# Refining a minibinder against hydroxymethyldihydropteridine pyrophosphokinase

The target is 2-amino-4-hydroxy-6-hydroxymethyldihydropteridine pyrophosphokinase.

Target sequence: MAEIDAATAWVGLGSNLDDPVAQVSRALGELCGIDQTYLLQASSLYASPPMGPPDQPEYVNAVAGLLTTLTPEALLDALQAIEQAHGRVRAGERWGPRTLDLDLLLYDELRLETERLTLPHPGLHERAFVLHPLAEVAPDLVIPGRGTLRALLRDCPAGALRPIGKAGPAQA

Starting binder: DREDRYRRKAREFYEKLKAQYGDKLTEEELRELERLMKKVDEGDPDSVREFFKKLRDVVRRVKARAQ

Modelled complex:
């Protein structure tokens, strides 16, 4: 018996390389093209100062809420395909900042740990660049096993993180 | 085009929801989704976004009732 189950998924987007605002903005548009999936909402883009040399670009982050009938693993596959399209695939990408990172943060209230995937995403509860964009668009969110978003924010100040505007028109 | 693709996605999700949860939806939930789906079919501005937000709320309620 086939069962089709629609879920709300949250995706984190990040970049600090090759025009990070453009990378994150294009990726938001590409989320709209994922099969069996609809982009419900996206946060503003947020910037934080570069770590290390001051001539590096700022980090840019956002979150997106999706409605999907893909499994968590199939959704992860789609996110990885978008990451690959944003730059050359280099096996074991360990040579510095990535052009684009897409993280599956949450999938409904699912708690999962497999070889490929941990949900909720490890460390999201401690990351200002995830929690603050989530609070913008989903202030009542509960993180399975961690508590409410509001409570988590009390222990995770924004620091130098700041909103820098909404993504532009969807770009593919 | 892109807007046409979104309208097709809305129709697909509506049909999947009905197939999967049709007997678990209230009459009010089904009427609201059908009303929004008609607006989507007519090309009303923002109707696709409105439909998907409602769909999300309905799915959440159906899952909560099943707990």
């Amino acid at each position: 018996m086939a069962e089709i189950d629609a879920a709300t998924a949250w995706v984190g987007l990040g970049s600090n390389l090759d025009d990070p605002v453009a990378q994150v903005s294009r990726a938001l548009g590409e989320l709209c093209g994922i099969d069996q999936t609809y982009l419900l909402q996206a946060s503003s883009l947020y910037a934080s100062p570069p770590m290390g040399p001051p001539d590096q670009p700022e980090y840019v982050n956002a979150v997106a809420g999706l409605l999907t009938t893909l499994t968590p693993e199939a959704l992860l596959d789609a996110l990885q395909a978008i990451e690959q399209a944003h730059g050359r695939v280099r096996a074991g990408e360990r040579w510095g900042p990535r052009t684009l990172d897409l993280d599956l943060l949450l999938y409904d209230e699912l708690r999962l740990e497999t070889e490929r995937l941990t949900l909720p995403h490890p460390g999201l509860h401690e990351r200002a660049f995830v929690l603050h964009p989530l609070a913008e668009v989903a202030p009542d969110l509960v993180i399975p096993g961690r508590g409410t978003l509001r409570a988590l924010l009390r222990d995770c100040p924004a620091g130098a993180l700041r909103p820098i505007g909404k993504a532009g028109p969807a770009q593919a | 085009d892109r807007e046409d693709r979104y309208r097709r996605k809305a129709r697909e999700f509506y049909e999947k929801l009905k197939a999967q949860y049709g007997d678990k939806l209230t009459e009010e939930e089904l009427r609201e989704l059908e009303r929004l789906m008609k607006k989507v079919d007519e090309g009303d501005p923002d109707s696709v976004r409105e439909f998907f937000k409602k769909l999300r709320d309905v799915v959440r309620r159906v899952k909560a009732r099943a707990q």

Every structure here, and every gain, loss or tie, is a computed estimate rather than a measurement.

## 1. F13Y and Q20Y

Substituting F13Y and Q20Y into the starting binder is predicted to diminish binding. The original F13, on helix 1, lies against target Q36, T37, L67, T68 and T69, while Q20 touches target E3 and I4 and hydrogen-bonds to the I4 backbone. The candidate cannot be placed reliably on the target. An added hydroxyl may fit poorly in the site around F13, but either substitution could be responsible. The starting design remains the current lead.

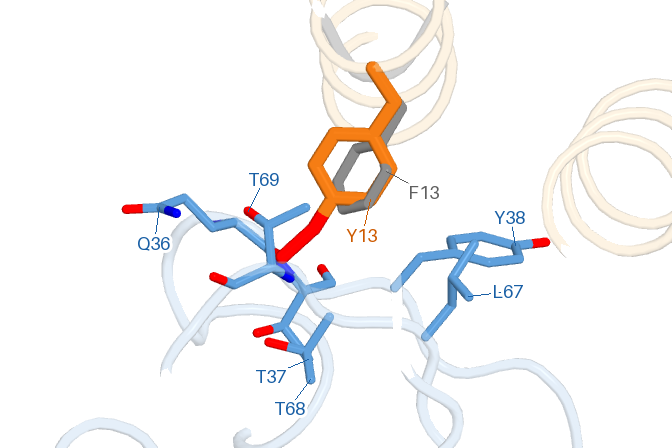
F13Y beside target Q36, T37, Y38 and L67 to T69, with the old side chain gray, the new one orange and target residues blue. The close-ups each come from a single predicted structure, whose polar contacts are dashed; some don't hold up in repeat predictions, and the text doesn't count them.

## 2. Y6L and V59E

With Y6L and V59E, the candidate comes out behind in the prediction. In the current lead, Y6 on helix 1 rests on target C32 and Y38, and V59 on helix 3 meets target A6. No dependable binding mode emerges after the change. Glutamate brings a charge to a nonpolar contact, a plausible cost that cannot be separated from the loss of the tyrosine ring.

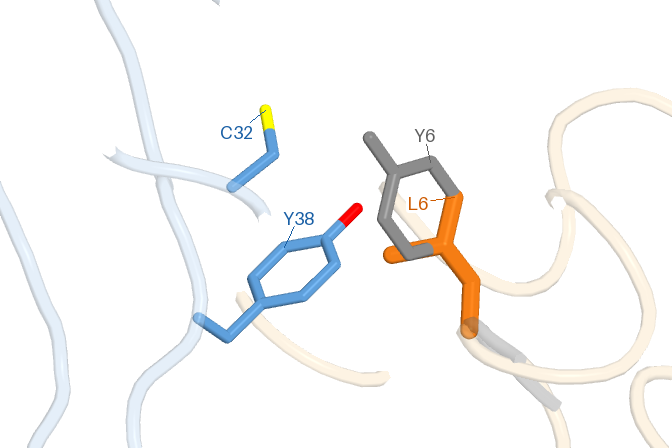
Y6L laid onto the earlier design's pose, near target C32 and Y38.

## 3. V48L

V48L alone makes the binder less likely to bind, by the model. V48 sits on helix 3 against the ring of target Y38, and with leucine the placement of the binder becomes uncertain. Both side chains are hydrophobic, so the longer, differently branched leucine probably has the wrong shape for this spot.

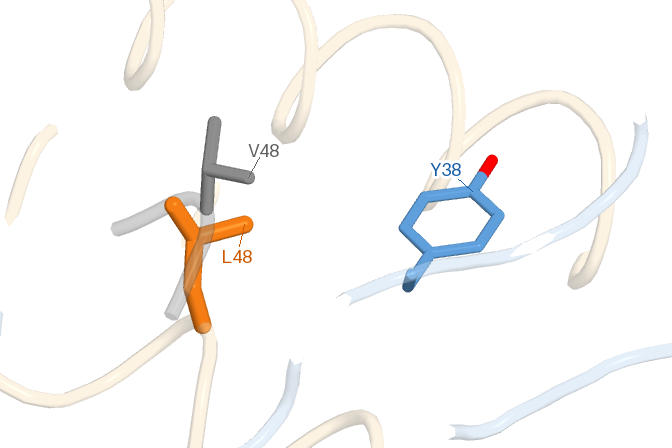
V48L next to target Y38.

## 4. F13Y, K16H and F52M

The combination of F13Y, K16H and F52M falls behind in the prediction. It alters the broad contact made by binder F13, the contact of K16 with target I4, and the packing of F52 against target Y38 and L67. The resulting complex is too uncertain to interpret. Flexible methionine may fill the space less well than a flat ring, though this is also another losing candidate that carries F13Y.

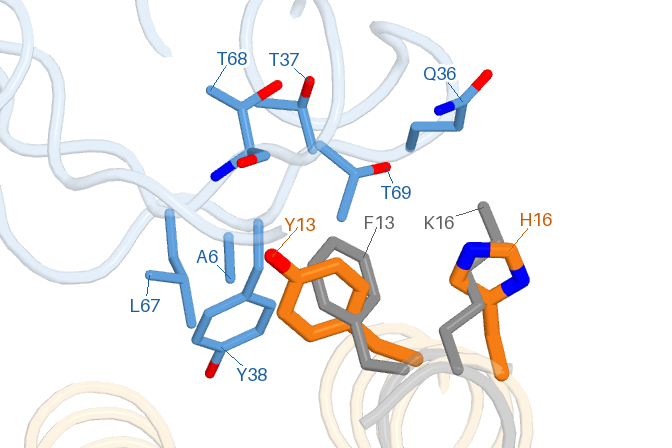
F13Y and K16H with target A6, Q36, T37, Y38 and L67 to T69.

## 5. K16Y

On its own, K16Y is predicted to boost binding. The lysine, on helix 1, only leans on target I4. Tyrosine lies against I4, D5 and T69 and hydrogen-bonds to the backbone of I4 and D5, although later predictions retain only the I4 packing. Elsewhere, binder Q20 loses its packing on I4, and binder K63 its salt bridge with D5. A broad ring with a polar tip seems to suit this partly nonpolar surface well enough to offset those losses. This candidate becomes the current lead.

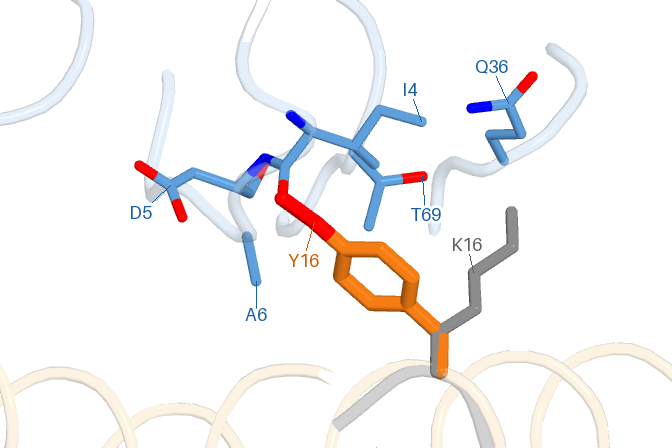
K16Y among target I4, D5, A6, Q36 and T69.

## 6. R56W

R56W is predicted to diminish binding sharply. R56, on helix 3, lies against target L40, and the tryptophan version finds no convincing position on the target. Arginine can bend away from a neighboring surface, whereas the rigid indole may simply be too bulky here. The current lead keeps R56.

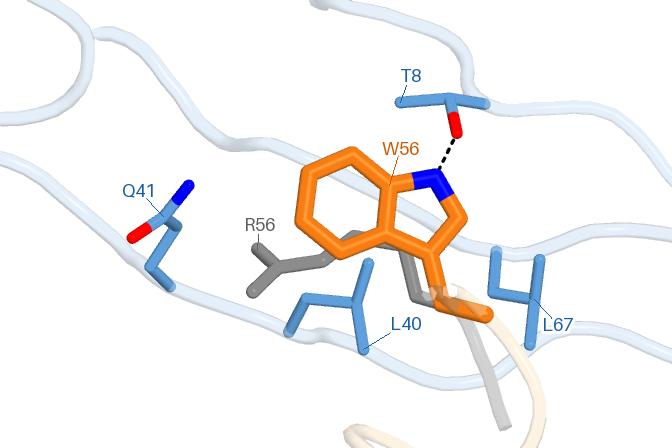
R56W near target T8, L40, Q41 and L67.

## 7. F13Y, Q20M and R49Q

A candidate carrying F13Y, Q20M and R49Q comes out far behind in the prediction. In the current lead, F13 contacts target Q36, T37 and L67, while Q20 only grazes target I4 and R49 only brushes target Y38 and L40. The new arrangement is unresolved. Since the other two residues make such light contact, suspicion falls on F13Y, although it is never tested alone.

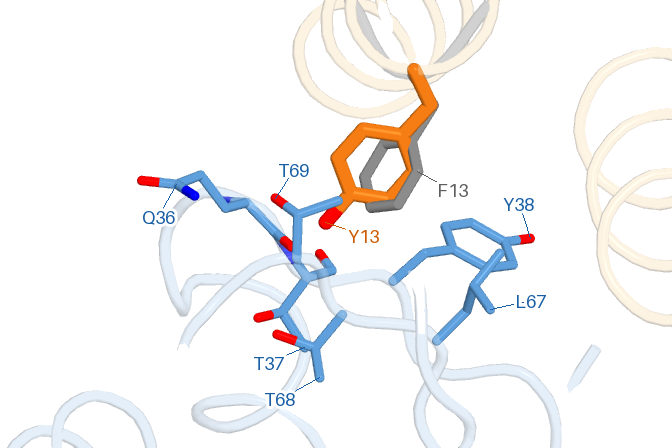
F13Y laid onto the earlier design's pose, beside target Q36, T37, Y38 and L67 to T69.

## 8. K9L

K9L makes the binder more likely to bind, by the model. K9, on helix 1, hydrogen-bonds to the backbone of target C32, I34 and T37. Leucine cannot do this and instead settles against target Q36 and Y38. Meanwhile binder R5, a turn away, takes up backbone bonds to C32 and I34 and touches G33, and binder F13 loses contact with T37. The gain may come from adding hydrophobic packing while a neighbor inherits the polar role. K9L joins K16Y in the current lead.

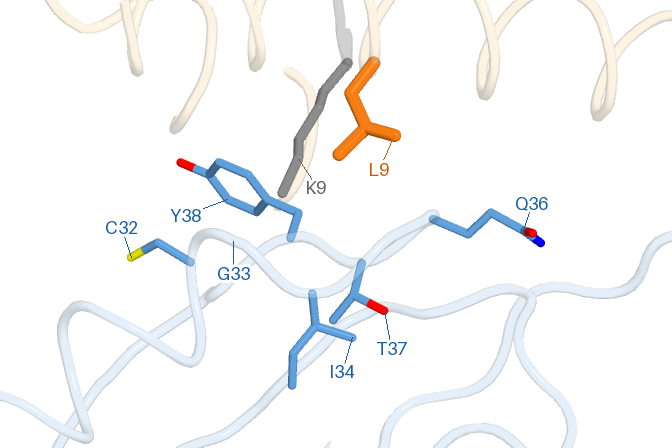
K9L with target C32, G33, I34, Q36, T37 and Y38.

## 9. R5M and R49W

Together, R5M and R49W are predicted to diminish binding greatly, and the model settles on no clear complex. Methionine cannot supply the hydrogen bonds that binder R5 makes to the backbone of target C32 and I34. Tryptophan adds considerable bulk where binder R49 only skims target Y38. Either change could account for the drop.

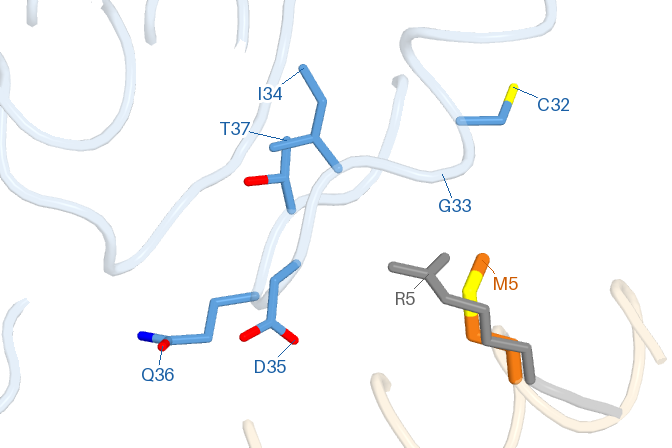
R5M laid onto the earlier design's pose, along target C32 to T37.

## 10. Y16R, L55K and R56H

With Y16R, L55K and R56H, the binder is much less likely to bind, by the model. Beforehand, Y16 touches target I4, L55 meets target L67, and R56 spans target L40 and L67. Afterward, no contacts can be trusted. Lysine and histidine put polar groups beside a leucine patch, which is a likely penalty, though the three substitutions cannot be ranked from this candidate.

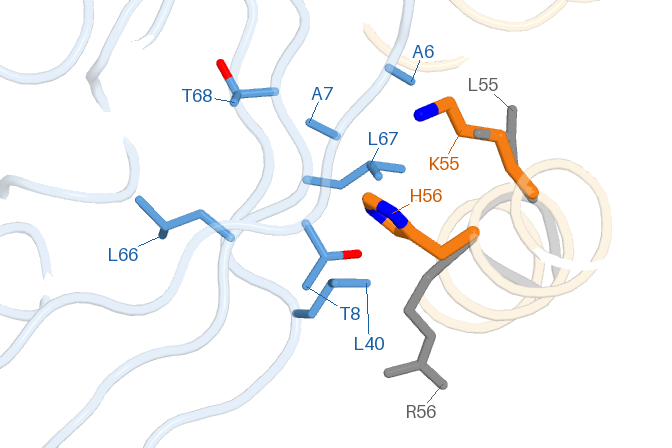
R56H and L55K laid onto the earlier design's pose, near target A6, A7, T8, L40 and L66 to T68.

## 11. F13L and K63L

The pair F13L and K63L lands far behind in the prediction, without a reliable binding mode. Leucine is smaller than the binder's F13 ring, which covers target Q36, L67, T68 and T69. At the end of helix 3, K63 forms salt bridges with target D5 and D108 and hydrogen-bonds to the A6 backbone, none of which a leucine side chain can do. Both losses plausibly matter.

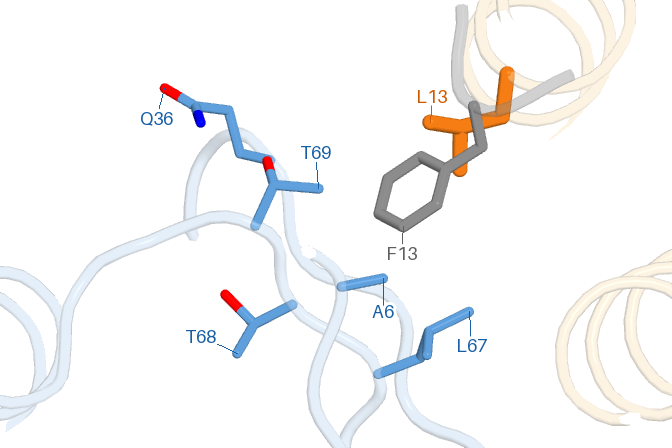
F13L facing target A6, Q36 and L67 to T69.

## 12. Y16R and R56A

Y16R paired with R56A is predicted to boost binding. Binder position 16 trades packing on target I4 for a hydrogen bond to target T69. A56 still touches target L40 and L67, so the long arginine appears unnecessary there. Binder R5 loses its contacts with target G33 and I34, and binder Y6 leaves target C32.

Neither substitution can claim the gain alone. However, Y16R also appears in candidate 10, which suggests that the trouble there lies with L55K or R56H. Both new substitutions enter the current lead.

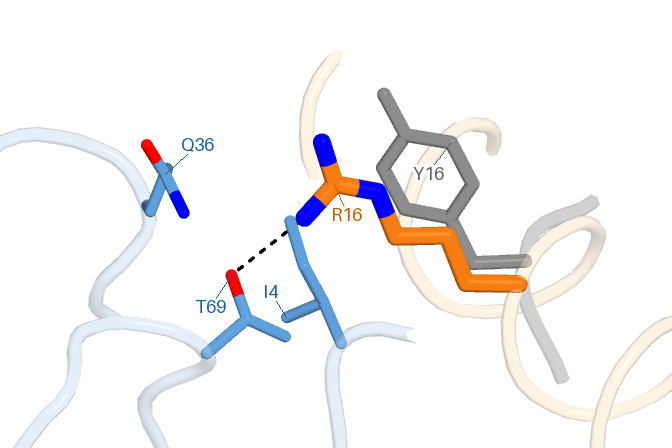
Y16R near target I4, Q36 and T69.

## 13. Y6D and R49H

The candidate with Y6D and R49H comes out ahead in the prediction. Binder position 6 keeps its contact with target Y38 as an aspartate. On helix 3, where R49 makes only glancing contact, H49 nestles against target Y38 and L40 and hydrogen-bonds to Y38 and the L40 backbone. Binder R5 also regains target G33 and I34, and binder R2 meets target C32. The compact ring of histidine, able both to pack and to hydrogen-bond, offers the clearest explanation, but its effect is not isolated. Both substitutions are carried forward.

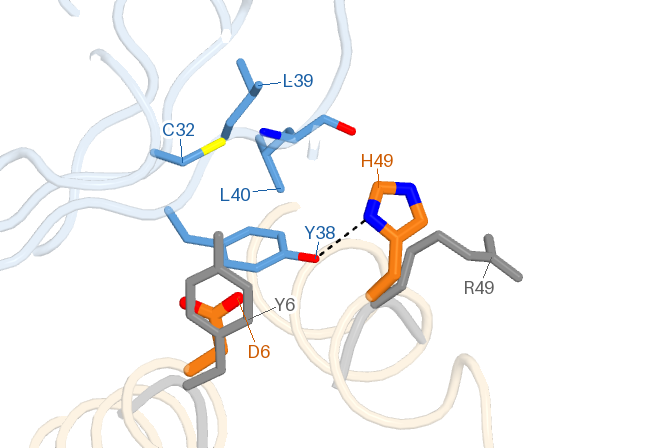
R49H and Y6D with target C32, Y38, L39 and L40.

## 14. L9V, R16V and K63E

L9V, R16V and K63E together make the binder far less likely to bind, by the model. Binder L9 covers target Q36, T37 and Y38, whereas valine scarcely reaches T37. V16 likewise all but loses target I4, which R16 touches in the current lead. E63 gives up the salt bridges to target D5 and D108 and the bond to the A6 backbone, and places a negative charge near D108. Lost packing and charge repulsion probably compound each other.

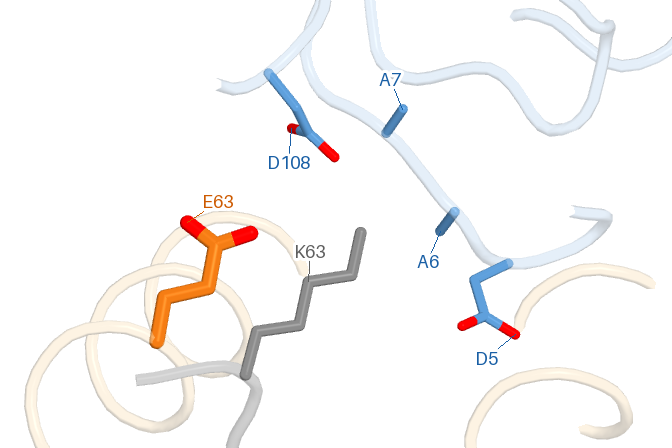
K63E near target D5, A6, A7 and D108.

## 15. R2M, Y21A and V59I

The prediction puts R2M, Y21A and V59I ahead. M2 retains only a trace of the contact that binder R2 makes with target C32. In the loop after helix 1, A21 exchanges the tyrosine's hydrogen bond to target D5 for packing on target I4. I59 reaches target I4 and L67, where valine touches A6.

Binder Q20 and V62 also close on I4, and binder Q67 hydrogen-bonds to target E109, while R5 slips off target G33. A largely nonpolar cluster around I4 may explain the gain, and all three substitutions pass into the current lead.

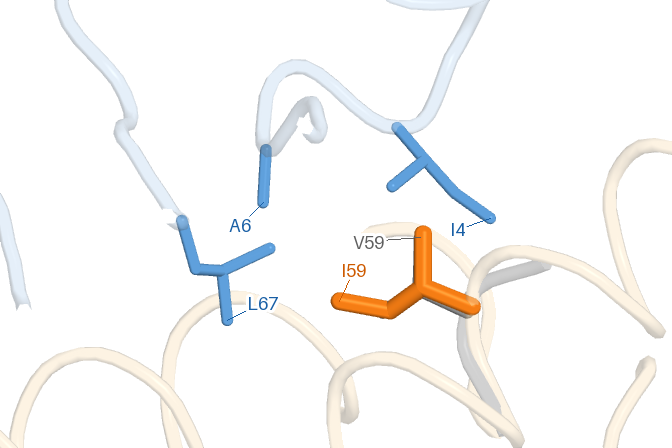
V59I with target I4, A6 and L67.

## 16. L25M, V62I and Q67R

L25M, V62I and Q67R leave predicted binding about the same. Binder loop position 25 has no consistent contact with the target in either form, and I62 meets target I4 just as valine does. R67 turns the hydrogen bond with target E109 into a salt bridge, and binder R5 touches target G33 again. A charge pair at the flexible end of a chain may be worth little. The current lead is unchanged.

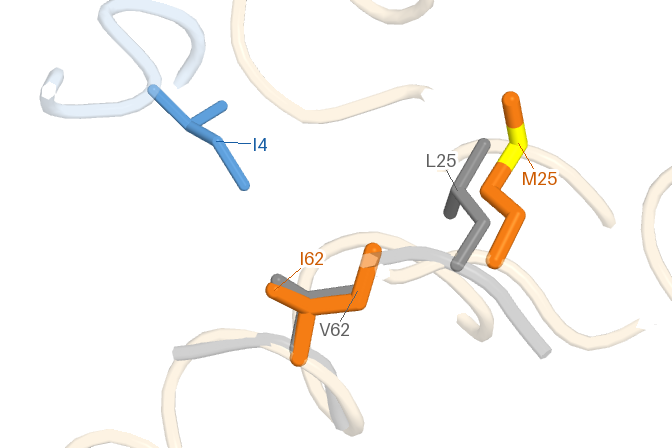
V62I and L25M, shown with target I4.

## 17. D6V, K24H and A56I

Introducing D6V, K24H and A56I is predicted to diminish binding. V6 hardly reaches target Y38, which binder D6 contacts, and loop position 24 makes no lasting contact either way. I56 touches the same target L40 and L67 as alanine. Binder R5 gains target G33 but loses its backbone bond to T37, H49 loses its packing on target Y38, and K53 its hydrogen bond to target Q41. The larger isoleucine may nudge helix 3 outward, though D6V could also contribute. These substitutions are dropped.

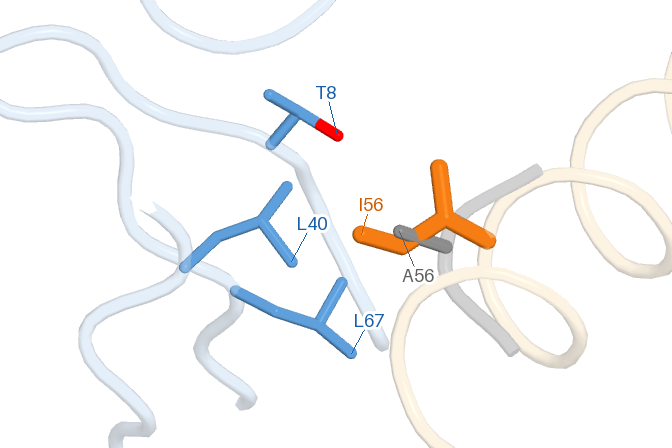
A56I near target T8, L40 and L67.

## The resulting design

Candidate 15 is the best overall, finishing far ahead of the start in the prediction, with a confidently modelled interface. Relative to the start, it carries R2M, Y6D, K9L, K16R, Y21A, R49H, R56A and V59I.

Final binder: DMEDRDRRLAREFYERLKAQAGDKLTEEELRELERLMKKVDEGDPDSVHEFFKKLADVIRRVKARAQ

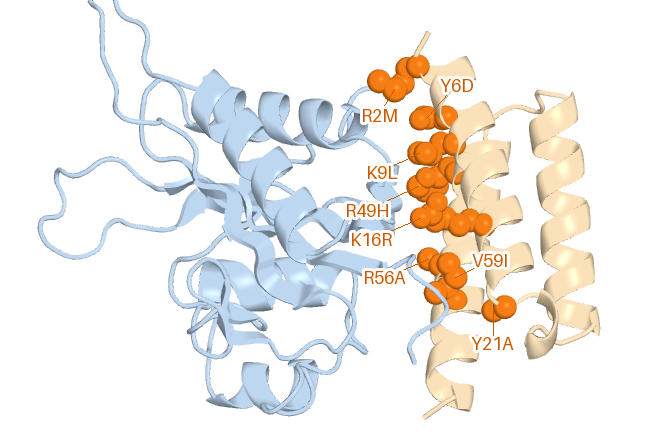
The whole final complex, with the target pale blue, the binder pale orange and side chains that differ from the start as orange spheres.

## What this target wants from a binder

The predictions favor a hydrophobic center over target Y38, L40 and L67, formed by binder L9, F13, V48, F52, L55 and A56. Shape appears to matter as much as hydrophobicity. Position 48 prefers valine to leucine, position 56 does well with alanine and badly with tryptophan, and every candidate that replaces F13 falls behind. Beside this center, binder L17, A21, I59 and V62 form a nonpolar cradle for target I4.

Around the rim, the predictions favor polar side chains with specific partners. Binder R5 donates hydrogen bonds to the backbone of target C32, I34 and T37, H49 engages target Y38 and L40, and K53 reaches target Q41. Position 16 does well with long side chains that can both pack and hydrogen-bond, tyrosine or arginine. In the final model, binder R16 and K63 pair with target D5 and D108, respectively.

The changes to avoid are bulk at binder positions 48 and 56 and, on the less certain evidence of combined substitutions, charges at 55 or 59, shorter side chains at 9 or 16, replacement of F13, and loss of the positive charge at 5 or 63.